# Designing a minibinder against transmembrane protein 254

The target is transmembrane protein 254, a membrane protein from boreoeutherian mammals. Its binding site is a largely helical, hydrophobic surface with a few charged residues.

Target sequence: MVVAKSNAGGAATSYFRIAKPLPSLVTVLGLGYFGWMIFWPETIAYQSLGPLGPFTQYLLEHHHTLVHSWYWLAWLIHVGESLYAIVLCKSKGITNSWTQLLWFLQTFLFGMASLYYLIDYRPRRHKQT

The starting binder has 86 residues and meets the site with two helices: MIKAKKIAIILIILELLQYVFVAKLLTEPAEEQVKNGENPYEARMLIEFVEYVLEEHVEMHLTAIEITLEEIEEEEEEAEDDDDDN

A model of the two together, with the target as the first chain:
């Protein structure tokens, strides 16, 4: 087991970082918007959406299947990414179960906005051959 | 672990393609508004904002792929050096 752990800020076995703000916001707004179109299309206030109002009507009228496909595919990708987050935690020496749960939940909600930091986390590797 | 990383690369690419797809859908009506002269300032601002956001996502996803590919290469070199008799 080769784990280069951060000695700064505490134990490397519990490394955790908050998701990137802009991609997280985009993800939440995108999923919320498409989810609103799928589950509550009758409550959409087209006038309040500005230029998105005609766009929303266009999507619902012409691309209903694409909206549903995009939405559920996005969640499926997030599931896959959150599972990979667990694999990465174990591979990179993040063995604290609570920390792994936090990575799983954050990645499930925010996808690459969260997973990116876990991928970018580079524990010091002391390779012994 | 190499299989998991290859699957992860596919997921990263698929998520990026989802962002590209949505960006195209959002900017297509706005591009028509610019052509027709309707609210061209607002339409241009939307297009520029979407392109800015997309550019950040592209950079993030490509960097993640690059790192994951490096990890795959390192694991393949370690496996070869460990004399894996298959």
């Amino acid at each position: 087991m080769v784990v280069a752990k951060s000695n700064a800020g505490g134990a490397a076995t519990s490394y955790f970082r908050i998701a990137k703000p802009l991609p997280s916001l985009v993800t939440v707004l995108g999923l919320g918007y498409f989810g609103w179109m799928i589950f509550w299309p009758e409550t959409i206030a087209y006038q309040s959406l500005g230029p998105l109002g005609p766009f929303t009507q266009y999507l619902l009228e012409h691309h209903h299947t694409l909206v549903h496909s995009w939405y559920w595919l996005a969640w499926l990708i997030h599931v896959g990414e959150s599972l990979y987050a667990i694999v990465l935690c174990k591979s990179k020496g993040i063995t604290n179960s609570w920390t792994q749960l936090l990575w799983f939940l954050q990645t499930f909600l925010f996808g690459m906005a969260s997973l990116y930091y876990l991928i970018d986390y580079r524990p010091r590797r002391h390779k012994q051959t | 672990m190499i299989k998991a990383k290859k699957i992860a690369i596919i997921l990263i690419i698929l998520e990026l393609l989802q962002y590209v797809f949505v960006a195209k859908l959002l900017t297509e009506p706005a591009e028509e508004q610019v052509k027709n002269g309707e609210n061209p300032y607002e339409a241009r601002m939307l297009i520029e904002f979407v392109e800015y956001v997309l550019e950040e996502h592209v950079e993030m996803h490509l960097t993640a792929i690059e790192i994951t590919l490096e990890e795959i290469e390192e694991e393949e070199e370690e496996a070869e050096d460990d004399d894996d008799d298959n």

All structures and changes in binding here come from computation, not experiment. Each design mutates the template, the best binder so far, and is compared with it.

## The helices near target Y84

What happens when A4→P, A8→K and E15→Y enter the first helix together?

Computed binding drops sharply, and no reliable bound arrangement emerges. In the template, both alanines rest on target Y84, while E15 hydrogen-bonds to the backbone of target M112, despite lying near the like-charged target E81. Proline may disrupt the helix, or the larger side chains may crowd the interface, but their effects cannot be separated.

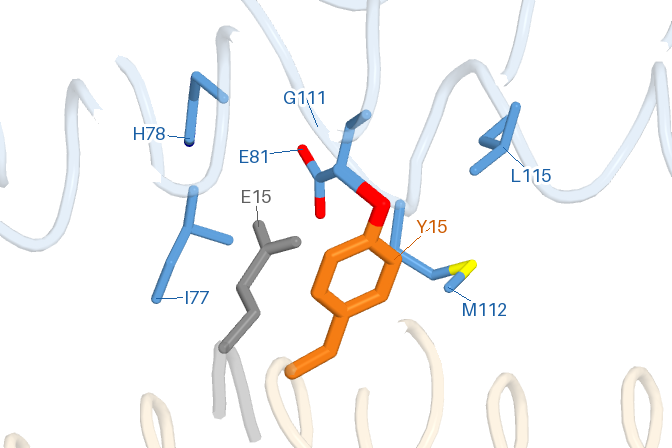
E15→Y, with the old side chain gray, the new one orange, and target residues including I77, H78, E81 and M112 blue. Throughout, dashed lines are the polar contacts of just the one model drawn; the text follows the consensus of the predictions, so the two can differ.

How does A4→F fare alongside E56→V and T68→R in the second helix?

Computed binding again falls steeply. V56 gains packing against target L22 and R68 hydrogen-bonds to target Y84, but F4 only grazes that tyrosine. Binder K5 loses its hold on it too, and binder M1 leaves target V87. The start of the first helix may be displaced, though no single mutation can be blamed.

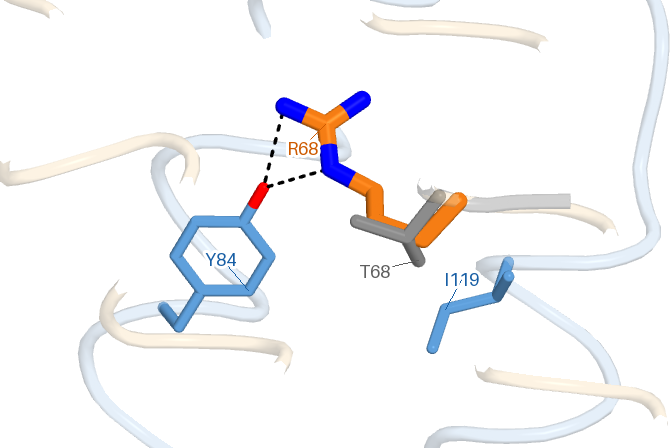
T68→R beside target Y84 and I119.

## The connecting loop and the helix faces

What does N39→Y do in the loop between the helices?

Computed binding stays about level. The asparagine has no lasting contact, while the tyrosine reaches target G50. That small addition apparently counts for little, and the template is unchanged.

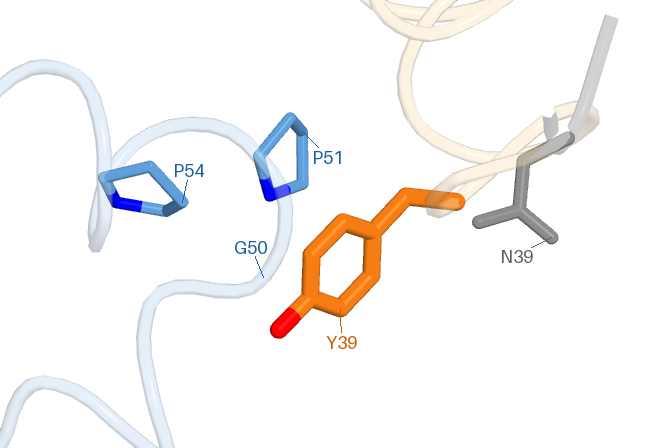
N39→Y near target G50, P51 and P54.

What follows from A43→S in the second helix?

There is no appreciable change in computed binding. Neither small side chain steadily touches the target, so the hydroxyl has no evident partner there. Elsewhere, binder L25 picks up target L59.

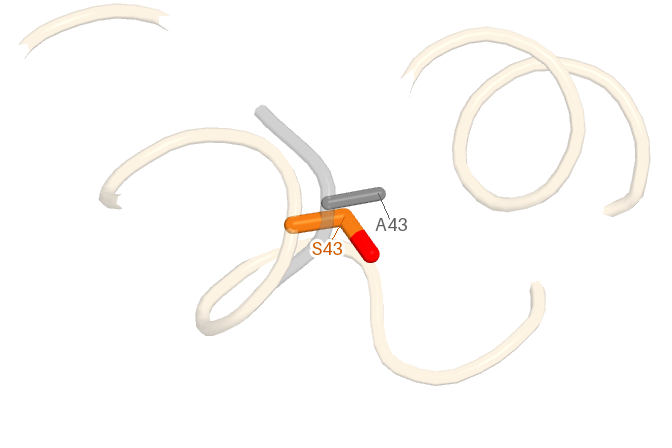
A43→S, with no target residue close enough to draw.

How does V22→I affect the first helix?

Computed binding holds steady. Both branched hydrophobic side chains sit against target F34 and W70, so the extra carbon finds no new partner. Binder L14 also slips off target I77.

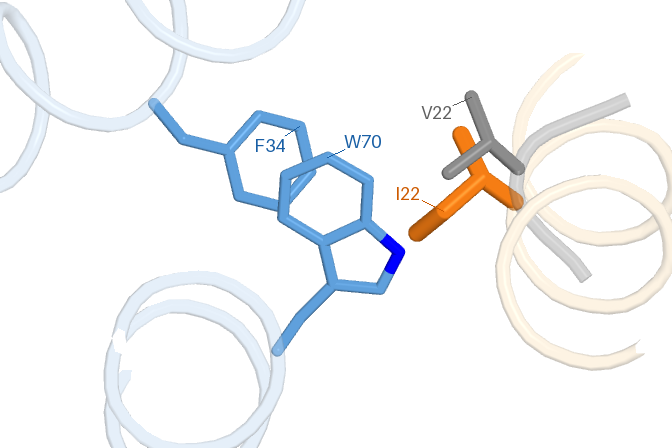
V22→I beside target F34 and W70.

What is the effect of A64→W in the second helix?

Computed binding goes far down, and the binder can no longer be placed with confidence. The alanine lies against target I119. Tryptophan is also hydrophobic but much larger, so it probably cannot fit where the helices approach so closely.

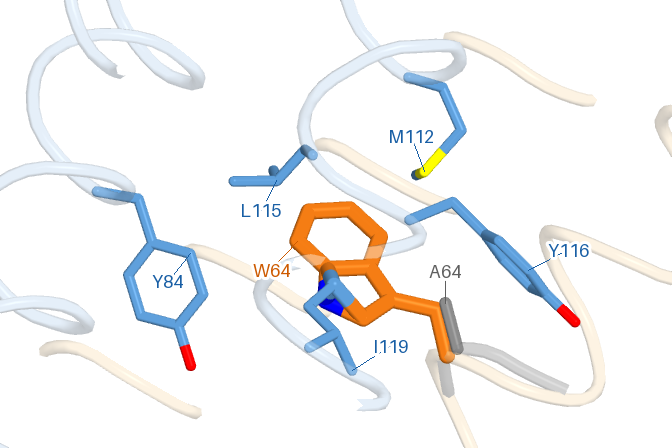
A64→W among target Y84, M112, L115, Y116 and I119.

What about L25→I, late in the first helix?

Computed binding is essentially unchanged. Isoleucine retains leucine's contact with target F55 and adds target L59, while binder E15 gains target I77. Either shape seems to suit this oily patch.

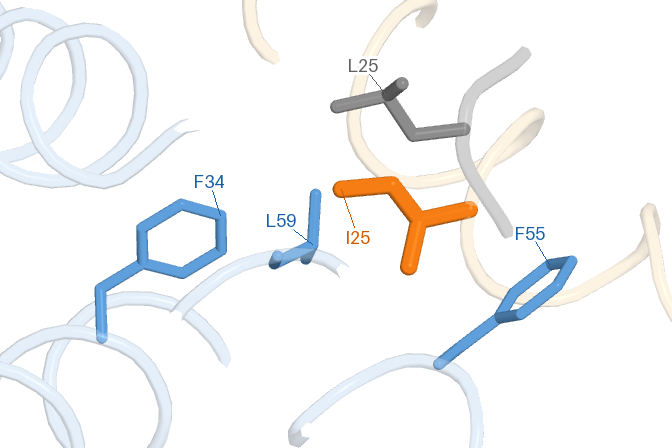
L25→I near target F34, F55 and L59.

And L25→M at the same position?

Again, computed binding scarcely moves. Flexible methionine reaches target F34 and L59 as well as F55, but binder L26 loses target F55. Position 25 appears to accept several medium-sized hydrophobic residues, and the template keeps leucine.

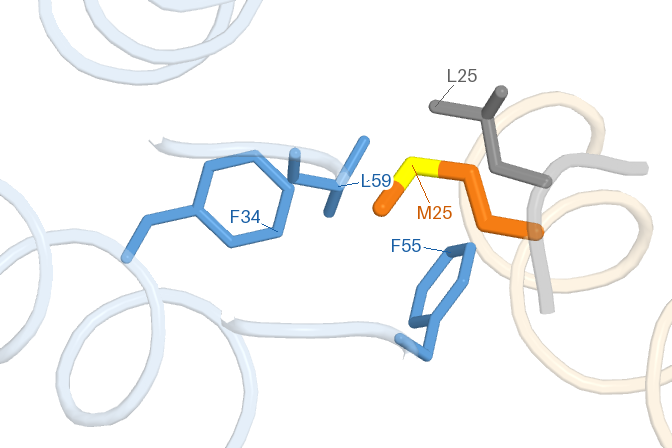
L25→M near target F34, F55 and L59.

## Around target M112, I77 and P23

What comes of I12→L and L26→Y in the first helix, with M60→D in the second?

Computed binding goes down. L12 stays on target M112, and Y26 adds target Y33 to its contacts with L52 and F55. M60 spans target K20, P23, M112, A113 and Y116, whereas aspartate keeps only Y116 and a salt bridge to K20. Putting a short, charged group in that mostly nonpolar hollow is a plausible cause, though it is not tested alone. Binder Q18 also loses a backbone hydrogen bond to target W70.

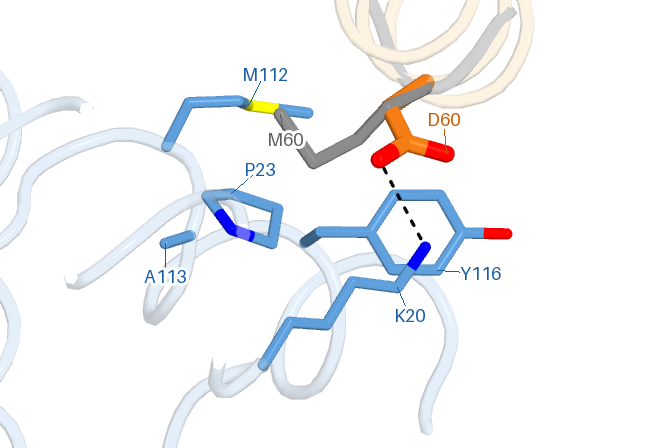
M60→D among target K20, P23, M112, A113 and Y116.

How do I12→M, F21→I and V22→I combine in the first helix?

They leave computed binding much as it was. M12 extends beyond target M112 to I119, while I21 gives up target L66 and I22 gives up target W70. All three remain hydrophobic, and the gains and losses may cancel.

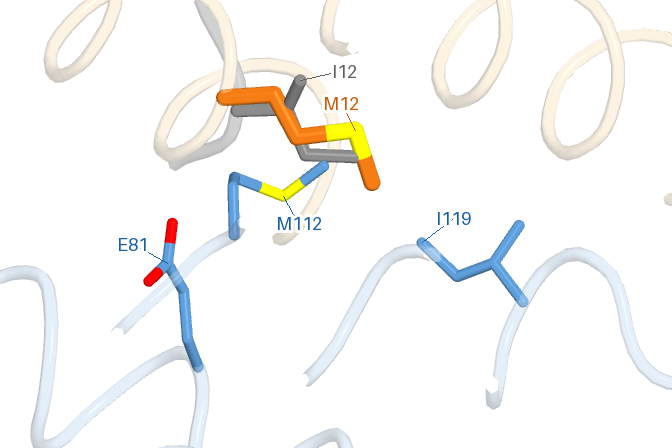
I12→M near target E81, M112 and I119.

What does L14→E do midway along the first helix?

Computed binding shows no real shift. Glutamate only brushes target I77, which leucine lies against, and a distant salt bridge appears between binder E70 and target R122. Tolerance of a charge suggests that position 14 is at the interface's edge.

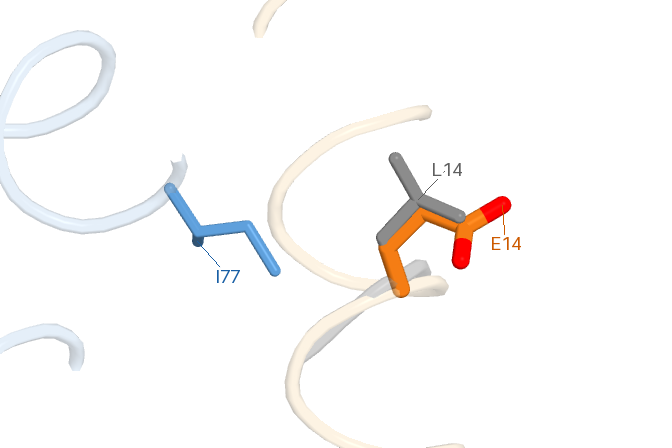
L14→E beside target I77.

What results from M1→G at the N-terminus, F21→I in the first helix and H57→M in the second?

Computed binding goes up, and this design becomes the template. The contacts do not explain why. G1 loses target V87, I21 loses its steady contacts with target L66 and W70, and M57 touches target P23 where histidine touches both P23 and V26. Methionine may suit that nonpolar patch better than polar histidine, but none of the three mutations can be credited alone.

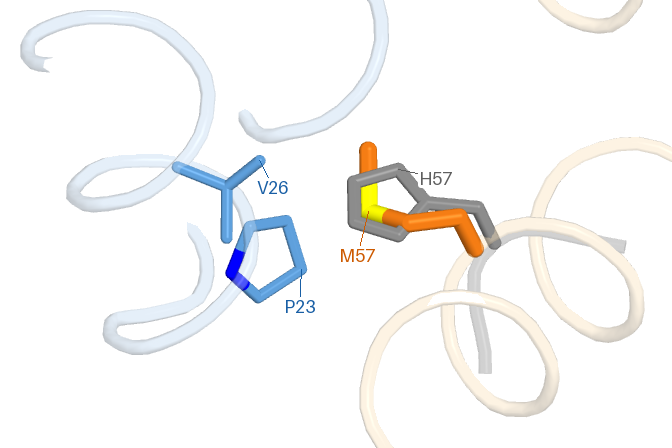
H57→M beside target P23 and V26.

## The two ends of the site

What happens with P29→F at the end of the first helix?

Computed binding rises, and F29 joins the template. Proline makes no steady contact, whereas phenylalanine lies against target P54, F55 and Y58. Binder Q33 and E42 also reach target P51, and binder L46 reaches target L52. The ring probably extends the interface by covering an unused aromatic patch.

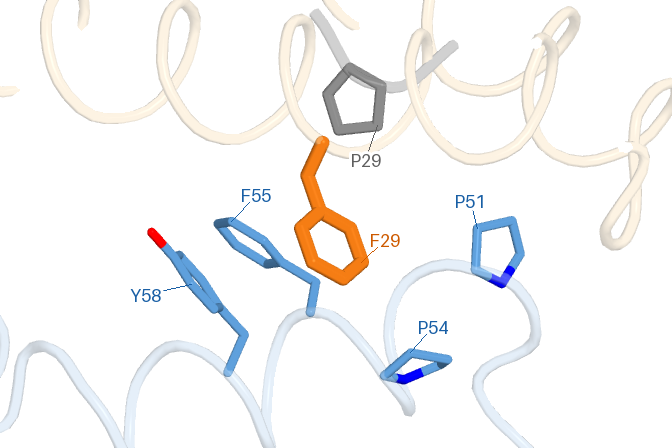
P29→F near target P51, P54, F55 and Y58.

How does E74→A, far along the second helix, compare?

Computed binding is about the same. The glutamate hydrogen-bonds to target H126 in the template, having paired with target R125 in the starting design. Alanine does neither, suggesting that these shifting polar contacts contribute little.

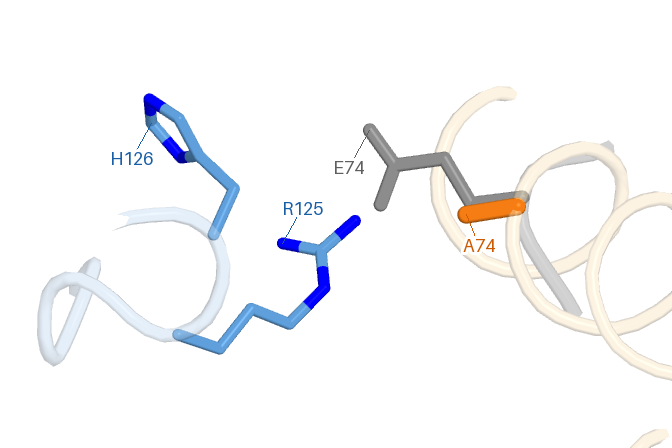
E74→A near target R125 and H126.

What does H61→Y do in the middle of that helix?

It makes little difference to computed binding. Either ring rests on target M112, so the larger one gains no partner. Elsewhere, binder Y19 gains target W70 and binder E15 loses target M112.

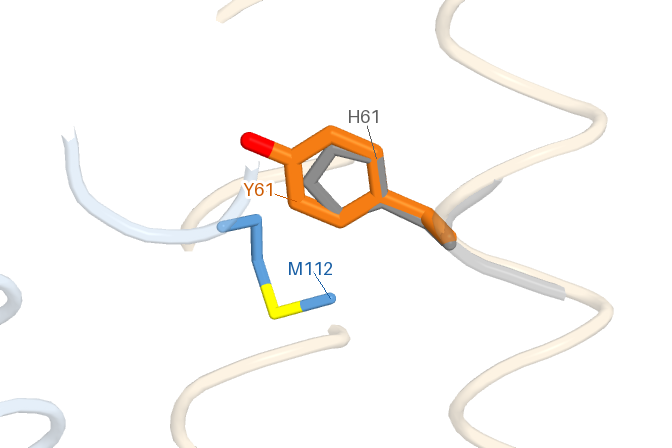
H61→Y beside target M112.

What is the result of A43→F, early in the second helix?

Computed binding increases, and the mutation is carried into the template. Alanine only skims target P51, while phenylalanine settles against it as binder Q33 loses that contact. Aromatic rings pair well with proline. Since serine here changes little on the earlier template, reach and nonpolar surface are the likely advantages.

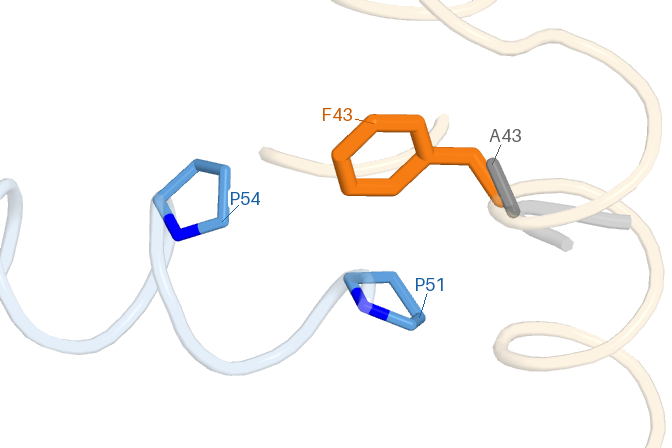
A43→F near target P51 and P54.

What about L26→W, late in the first helix?

Computed binding stays roughly where it is. Leucine touches target L52 and F55, while tryptophan keeps only F55, and binder L46 also loses target L52. The bulk is tolerated but appears to cover nothing new.

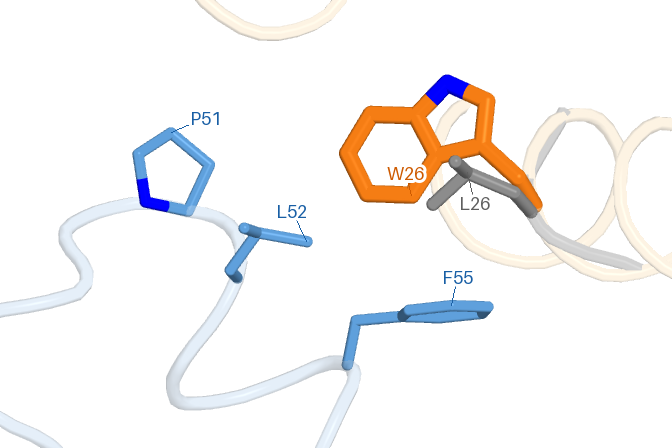
L26→W near target P51, L52 and F55.

How does L14→T fare in the same helix?

Computed binding neither rises nor falls appreciably. Threonine retains target I77 and adds target L73. Together with the glutamate result, this suggests that position 14 does not need a large hydrophobic side chain.

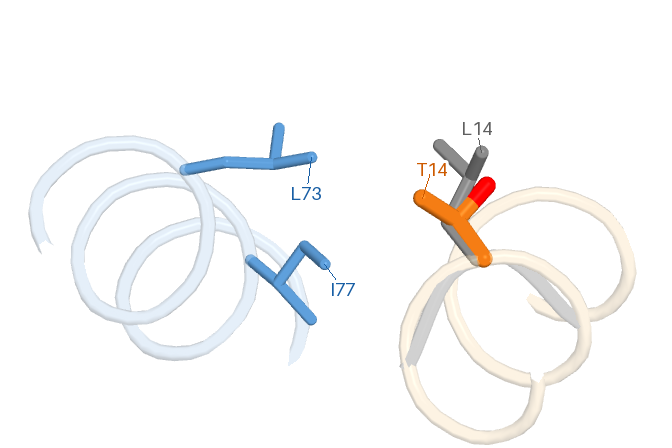
L14→T beside target L73 and I77.

What does D81→E do in the binder's acidic C-terminal stretch?

Computed binding remains level. Neither residue has a lasting contact with the target, and the charge is unchanged.

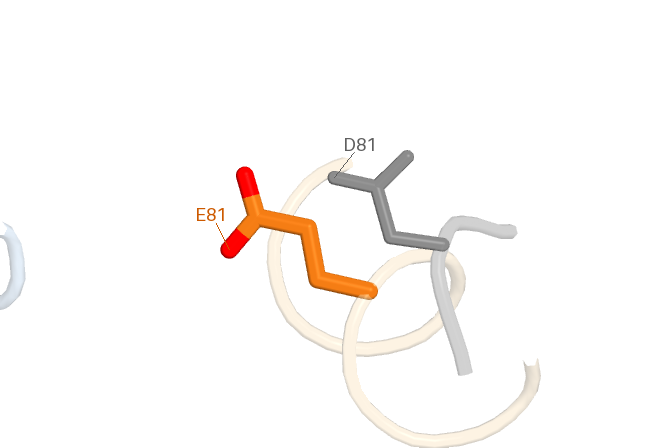
D81→E, with no target residue close enough to draw.

## What the target wants from a binder

The best design carries M1→G, F21→I, P29→F, A43→F and H57→M. Its computed binding is far above that of the start, and its interface is predicted with confidence.

Final sequence: GIKAKKIAIILIILELLQYVIVAKLLTEFAEEQVKNGENPYEFRMLIEFVEYVLEEMVEMHLTAIEITLEEIEEEEEEAEDDDDDN

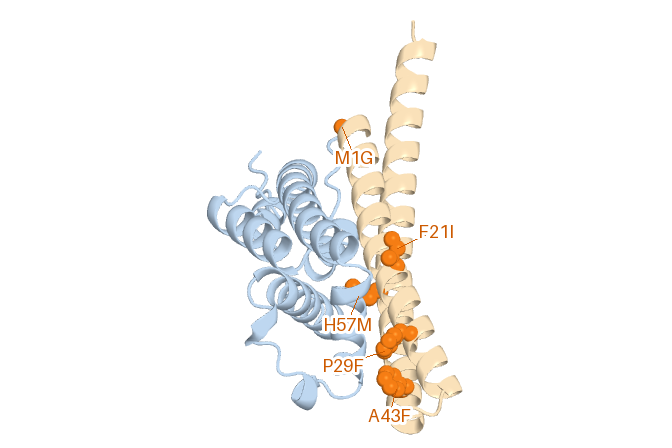
The final complex, with the target pale blue, the binder pale orange and the side chains that differ from the start as orange spheres.

The predictions favor broad hydrophobic coverage. The clearest gains come from aromatic rings at binder position 29, against target P54, F55 and Y58, and position 43, against target P51. Binder V22, L25 and L26 cover target F34, W70, F55 and L52, where medium-sized nonpolar side chains suffice. Methionines at binder positions 57 and 60 cover the surface around target P23, M112 and Y116, although neither is tested alone.

Binder L11 on target I77 and the hydrogen bonds from binder Q18 and Y19 to target W70 and T27 appear in both the starting and final models, but these residues are never mutated. Binder positions 14, 39, 74 and 81 seem to matter little.

The predictions favor keeping binder position 64 small. Less certainly, because those mutations come in groups, they argue against proline or bulk at positions 4 and 8, facing target Y84, and against a charge at position 60. A new hydrogen bond or salt bridge does not rescue computed binding in the designs that also give up established packing.